Substitutions in a nanobody designed against FliT

The target was flagellar protein FliT from Thioalkalivibrio sp.

Target sequence: MSTEAARGHLEEALVLVDEALAAAECGEWEQVSELDARCRDASRAVADALQGYDPRPLVNGFVRLRERHRRLLELAEEHRDELARASRESRRGRQGARAYEDNT

Starting nanobody, numbered sequentially along the chain: QVQLQESGGGLVQAGGSLRLSCAASGNISSIVLVGWYRQAPGKEREFVASIIIEGIINYADSVKGRFTISRDNAKNTVYLQMNSLKPEDTAVYYCAVDTLSSASSADEFDYWGQGTQVTVSS

Computed backbone of the complex, before any changes:
Amino acid sequence: MSTEAARGHLEEALVLVDEALAAAECGEWEQVSELDARCRDASRAVADALQGYDPRPLVNGFVRLRERHRRLLELAEEHRDELARASRESRRGRQGARAYEDNT
Amino acid sequence: QVQLQESGGGLVQAGGSLRLSCAASGNISSIVLVGWYRQAPGKEREFVASIIIEGIINYADSVKGRFTISRDNAKNTVYLQMNSLKPEDTAVYYCAVDTLSSASSADEFDYWGQGTQVTVSS
Repeated sequence: MSTEAARGHLEEALVLVDEALAAAECGEWEQVSELDARCRDASRAVADALQGYDPRPLVNGFVRLRERHRRLLELAEEHRDELARASRESRRGRQGARAYEDNT
Repeated sequence: QVQLQESGGGLVQAGGSLRLSCAASGNISSIVLVGWYRQAPGKEREFVASIIIEGIINYADSVKGRFTISRDNAKNTVYLQMNSLKPEDTAVYYCAVDTLSSASSADEFDYWGQGTQVTVSS
């Protein structure tokens, strides 16, 4: 009975994290932030709805959610690393553009 | 591939306290859920408490406020602190775990302890 409510919230969290992953792969990082926030809200709702009940029927969903969220964190870290590299490369690119202009 | 060893059961007067331990060994990194269940004579096994790898803790309504589940990661041990014990808490208490590879069956855990008897006298 109350595990039904928890299952609904877990299914919502799984949809949201999959949407966030898709957005991350398309480079839509503002949308990723919004979807991740909603996913965390749904995850808290799972815990609230499970109070008093055996969570075991939902364990597979929890495992899936953890794996999806871990993947999302990996993509987010790669994105932050790419931004850091792009900043350094932009400074090097401006130096290179000056050299190119000098040699042209 | 996971071994569970329970301890801490015994005889106690109503209102007393006991602390159960479930020590895990073997391939413990695959454990995703640790639960405590109990079975009184002539009754079905029932859920008592659980802790999921993400830190989510759940209690049956009948024990909420009296029992506390906790984990000691350094010892790979899960505890069930049982306070304000009642005769109705008399049962064999089982530790059970699910792992990543077979966490799909609602009716069967991957691994069970042997059980420890808790007897609460009135």

All structures and outcomes were computed, so a prediction rather than an experiment decided each comparison.

Round 1. The substitution D98I in the nanobody's CDR3 made computed binding go up. Asp98 had formed a salt bridge with target Arg56, whereas Ile98 packed against both Arg56 and Val59. The binder's Tyr37 also gained contact with Arg56, while its Ala106 and Phe109 lost theirs. Arginine has a nonpolar stem, and covering it together with Val59 was probably worth more than pairing its charge here. This variant became the baseline.

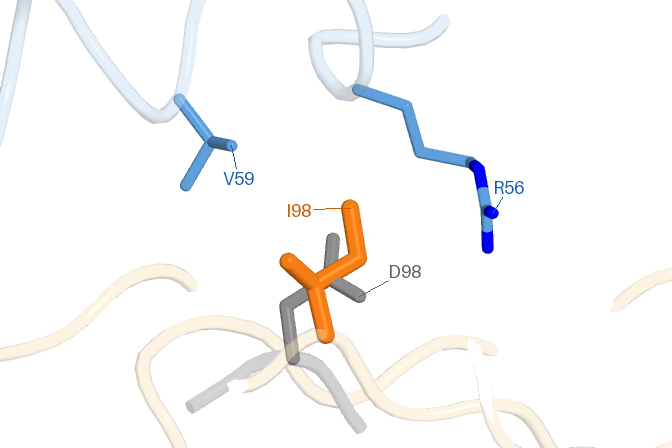
D98I with target Arg56 and Val59, showing the old side chain in gray, the new one in orange and target residues in blue. Throughout, dashed lines are the polar contacts of just the one model drawn; the discussion ignores those that don't recur across predictions.

Round 2. A103R, also in CDR3, left computed binding about the same. Ala103 had rested against target Glu67, but Arg103 made no steady contact, despite carrying the complementary charge. The baseline was retained.

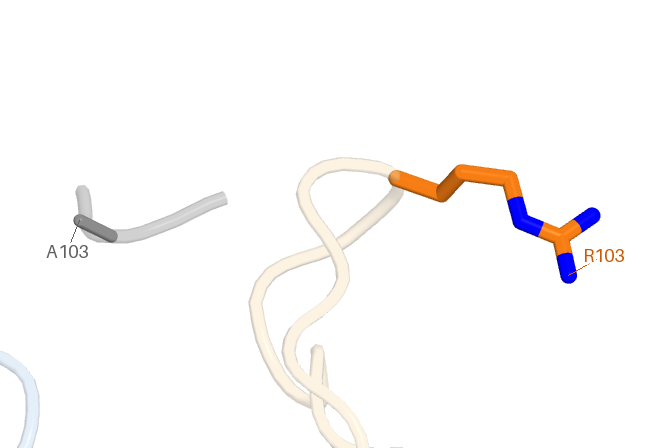
A103R, with the old binder laid onto the new pose and no target residue close enough to draw.

Round 3. With V34M, I98D and A103G together, the design underperformed in silico. Position 34 in CDR1 had no steady target contact in either form. Asp98 regained its salt bridge to target Arg56 but lost Val59, and Gly103 lost Glu67. Reversing round 1 was a plausible cause, although the other substitutions may have contributed. None was kept.

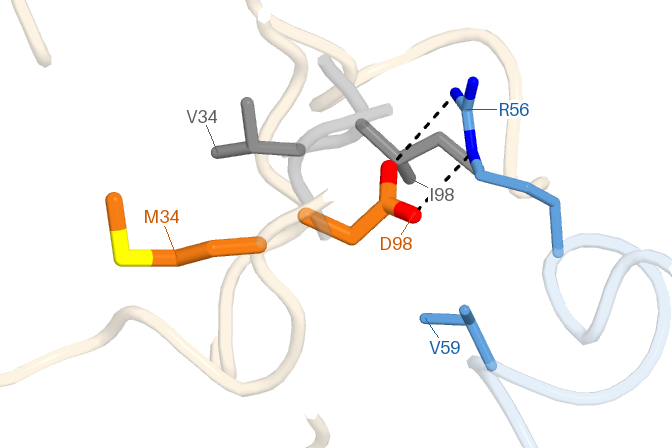
I98D and V34M with target Arg56 and Val59.

Round 4. The predicted effect of S50N in CDR2 was strongly negative. Asn50 lay against target Pro55, as serine had, but the binder's Leu33 lost its contact with that proline. The contacts changed too little to explain so large a drop, though the bulkier amide may have crowded a tight site. Ser50 stayed.

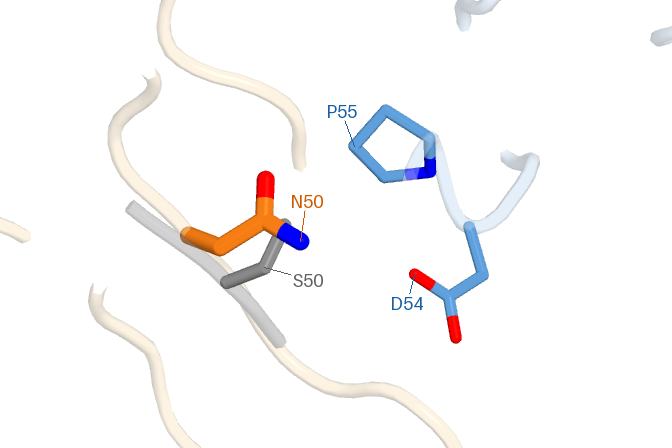
S50N with target Asp54 and Pro55.

Round 5. A variant carrying I56N in CDR2 and S104L and S105T in CDR3 outperformed the baseline in silico. Leu104 packed on target Val63, where serine had made no steady contact. Asn56 gave up isoleucine's contact with target Phe62, and Thr105 lost serine's marginal one with Asn60. A backbone hydrogen bond from binder Ala103 to target Asn60 appeared, while the binder's Glu108 lost its bond to that residue. The new hydrophobic contact may have helped, but no substitution was isolated. All three entered the baseline.

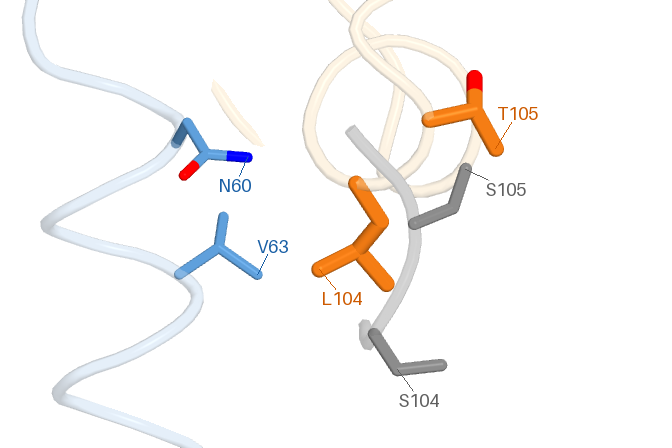
S104L and S105T with target Asn60 and Val63, the old binder laid onto the new pose.

Round 6. Computed binding went down sharply with L33I in CDR1 and I53S and E54R in CDR2. No reliable complex was predicted. In the baseline, Leu33 had covered target Pro55, Arg56 and Val59, Ile53 had covered Phe62, Val63 and Arg66, and Glu54 had lain against Arg66. Altered branching at 33, lost hydrophobic bulk at 53 and a positive charge beside target Arg66 were all possible causes. The variant was discarded.

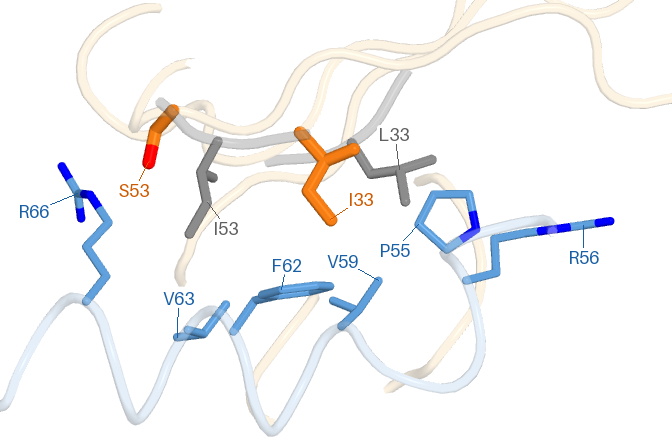
L33I and I53S with target Pro55, Arg56, Val59, Phe62, Val63 and Arg66.

Round 7. S50F had a strongly negative predicted effect. Ser50 had sat against target Pro55, and with phenylalanine the binder could not be placed with confidence. Taken with round 4, this suggested that the site had little room for a larger side chain, whether polar or aromatic. Serine was retained.

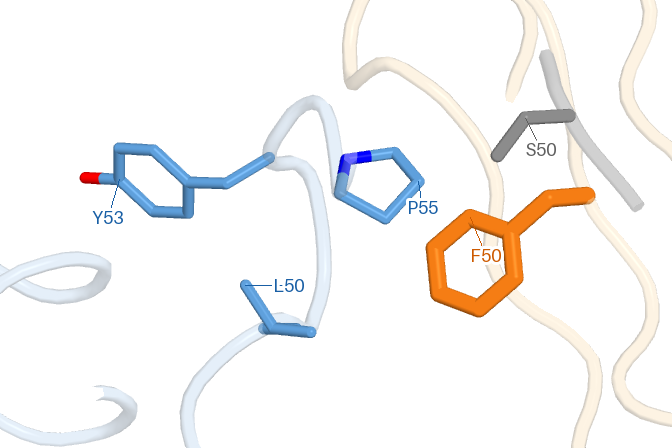
S50F with target Leu50, Tyr53 and Pro55.

Round 8. With L33F, computed binding went up. Phe33 touched the same target residues as leucine had: Pro55, Arg56 and Val59. The gain therefore probably came from a closer fit, as a flat aromatic ring can pack well against a proline ring and an arginine stem. Phe33 was carried into the baseline.

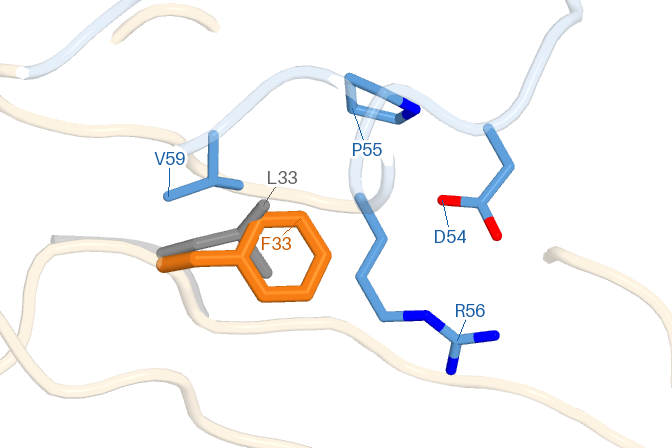
L33F with target Asp54, Pro55, Arg56 and Val59.

Round 9. The combination of S50D, I52P and L100P underperformed badly in silico. Its binding mode was too uncertain to assign contacts. Previously, Ser50 had touched target Pro55, Ile52 had packed on Val59 and Phe62, and Leu100 on Val63. Aspartate may have put a charge in a confined site, and the prolines may have distorted CDR2 and CDR3, but these effects could not be separated. The baseline stood.

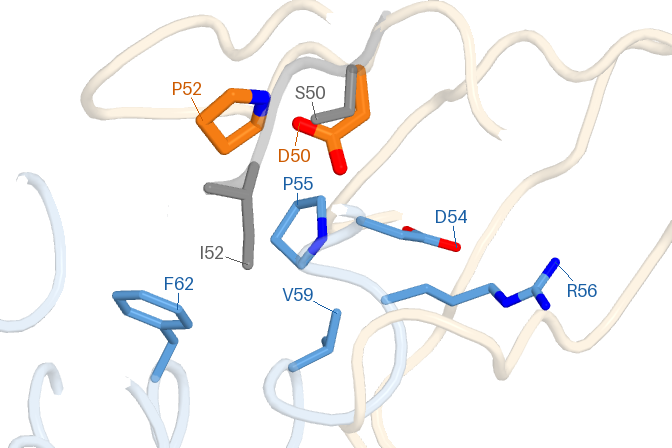
I52P and S50D with target Asp54, Pro55, Arg56, Val59 and Phe62, the variant laid onto the earlier pose.

Round 10. For S50K, N58Y and L100W, the predicted effect was strongly negative. No dependable pose emerged. All three enlarged a contacting side chain: Ser50 against target Pro55, Leu100 against Val63, and Asn58 in CDR2, which had hydrogen-bonded to the backbone of target Leu50 and Tyr53. Lys50 was a likely contributor, given rounds 4 and 7, though it was not tested alone. The set was dropped.

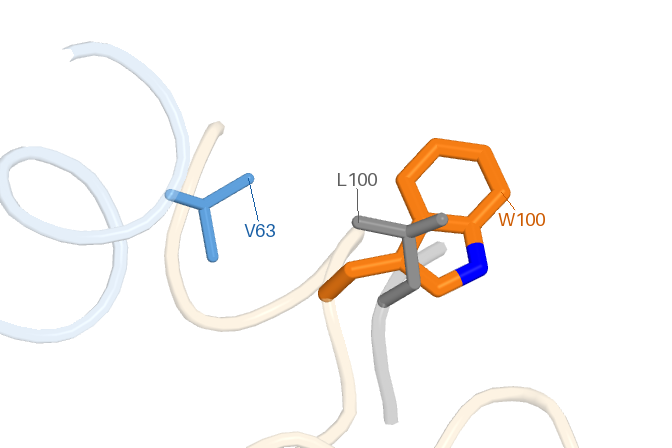
L100W with target Val63, the variant laid onto the earlier pose.

Round 11. I52P, N56T and D110S together sent computed binding far down. The variant had no well-defined position on the target. Ile52 had packed on target Val59 and Phe62, Asn56 had made no steady contact, and Asp110 in CDR3 had formed a salt bridge with target Arg56. Pro52 had also been present in round 9, which made it a suspect without proving it responsible. Nothing was carried forward.

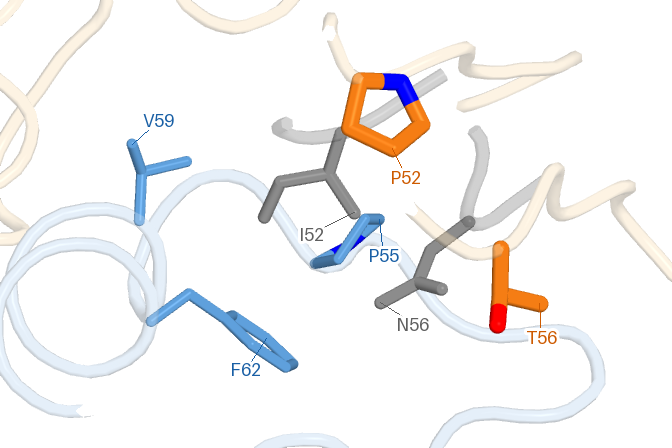
I52P and N56T with target Pro55, Val59 and Phe62, the variant laid onto the earlier pose.

Round 12. The F33W variant underperformed in silico. Trp33 kept target Arg56 and Val59 but lost Pro55. Around it, the binder's Tyr37, Ser50 and Ile52 lost contact with Arg56, Pro55 and Val59, respectively, and new contacts from its Ile53, Asn58 and Ala103 did not compensate. The larger ring system apparently displaced its neighbors, and Phe33 remained.

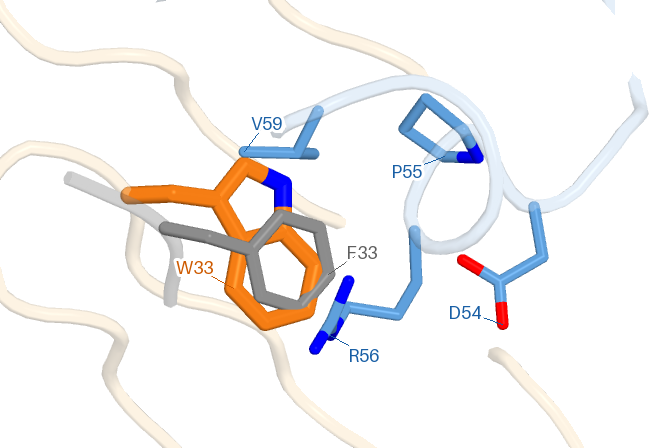
F33W with target Asp54, Pro55, Arg56 and Val59.

Round 13. Computed binding went down steeply with F33L, I98D and L104S. Leu33 no longer reached target Pro55, Asp98 exchanged packing on Val59 for the Arg56 salt bridge, and Ser104 lost Val63. Each restored a starting residue, and the joint loss was consistent with hydrophobic packing having driven the earlier gains. The baseline was unchanged.

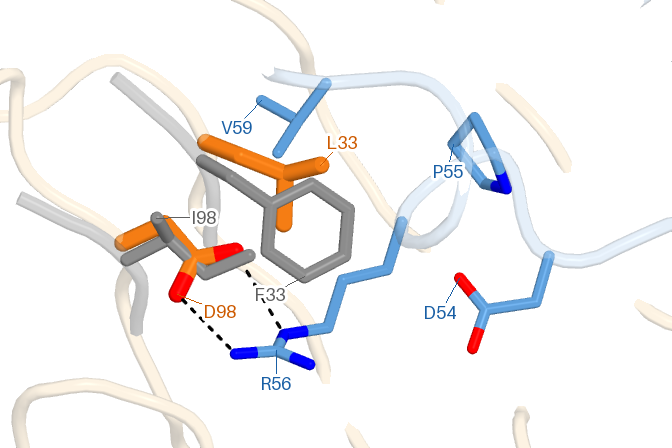
F33L and I98D with target Asp54, Pro55, Arg56 and Val59.

Round 14. L100Y had an essentially neutral predicted effect. Tyr100 preserved leucine's packing on target Val63 and added contact with Glu67, including a hydrogen bond. That bond may have done little more than replace bonds to water. Leu100 was kept.

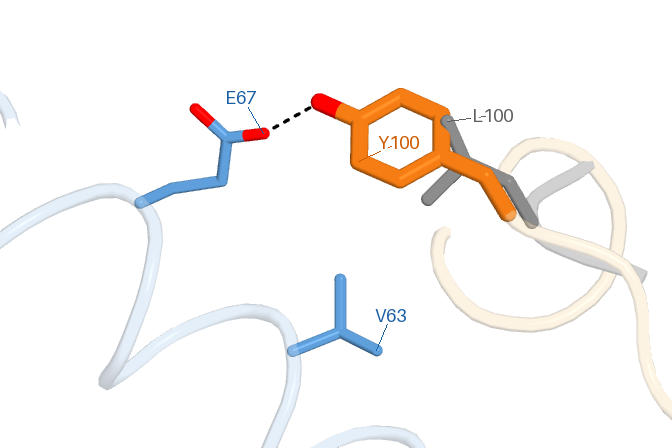
L100Y with target Val63 and Glu67.

Round 15. After D110Q, computed binding stayed roughly level. The salt bridge to target Arg56 gave way to simple packing, while target Pro55 lost contact with binder Phe33 and gained it with Ile52 and Asn58. The charge at 110 thus appeared dispensable, which suggested that its loss alone did not explain round 11. The baseline kept Asp110.

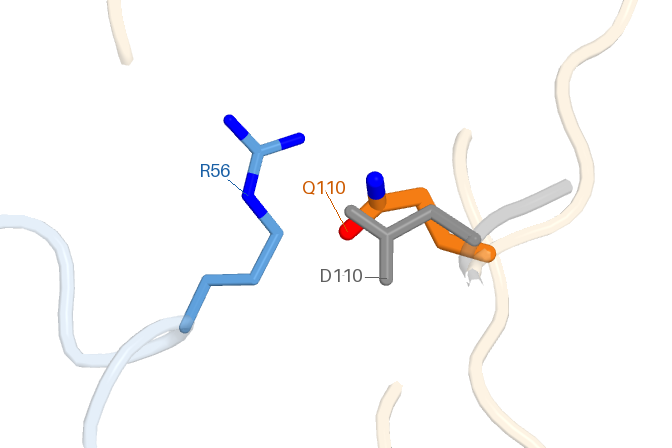
D110Q with target Arg56.

Round 16. L104V matched the baseline closely in silico. Leu104 had packed on target Val63, whereas the shorter valine only grazed Asn60 and Val63. Full packing at this position seemed unnecessary, a reason for caution in crediting round 5 to leucine. The substitution was not adopted.

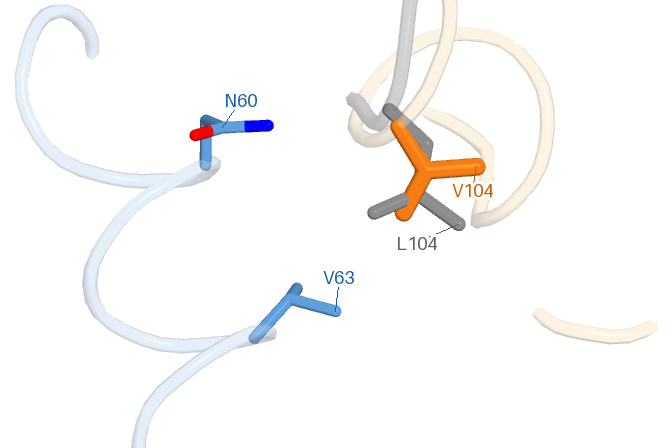
L104V with target Asn60 and Val63.

Round 17. The predicted effect of N58Q, I98F and D110G was strongly negative. The complex could not be modelled reliably. Asn58 had bonded to the backbone of target Leu50 and Tyr53, Ile98 had packed on Arg56 and Val59, and Asp110 had paired with Arg56. A longer amide may have missed the backbone, or Phe98 may have crowded the site shared with binder Phe33, but neither was isolated. The baseline was retained.

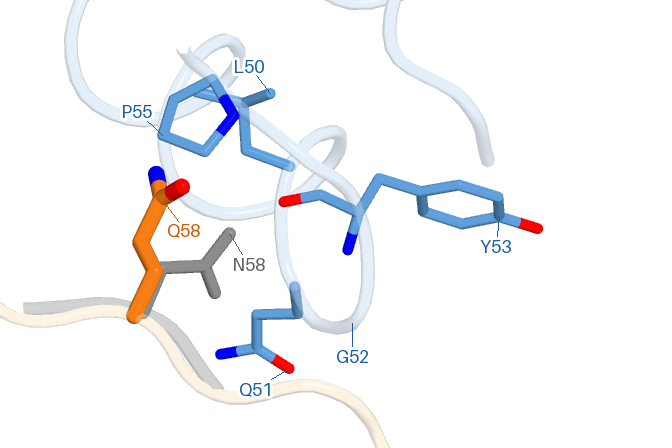
N58Q with target Leu50, Gln51, Gly52, Tyr53 and Pro55, the variant laid onto the earlier pose.

The best design was that of round 8, carrying L33F, I56N, D98I, S104L and S105T. It far outperformed the starting nanobody in silico, with a moderately confident predicted interface.

Final sequence: QVQLQESGGGLVQAGGSLRLSCAASGNISSIVFVGWYRQAPGKEREFVASIIIEGNINYADSVKGRFTISRDNAKNTVYLQMNSLKPEDTAVYYCAVITLSSALTADEFDYWGQGTQVTVSS

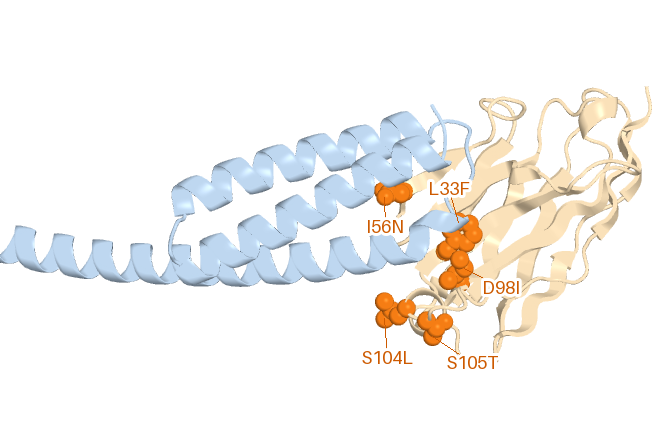
The final complex, with the target in pale blue, the binder in pale orange and side chains that differ from the start as orange spheres.

Overall, the predictions favored well-fitted hydrophobic cover over target loop residue Pro55 and the adjoining helix at Arg56, Val59, Phe62 and Val63. The clearest preferences in the binder were phenylalanine over leucine or tryptophan at 33, isoleucine over aspartate at 98, and a small serine at 50. Ile52, Ile53, Leu100 and Leu104 extended this cover, with tyrosine tolerated at 100 and valine at 104. Binder Asn58 bonded to the target backbone and Glu54 paired with target Arg66, while framework Tyr37 and Phe47, never varied, held the target loop around Asp54.

The predictions argued against enlarging position 50 and, less certainly because these came only in combinations, against proline at 52 or replacing Ile53, Glu54 or Asn58. They gave no reward for an added charge at 103 or a hydrogen bond from 100, and did not require the salt bridge from 110.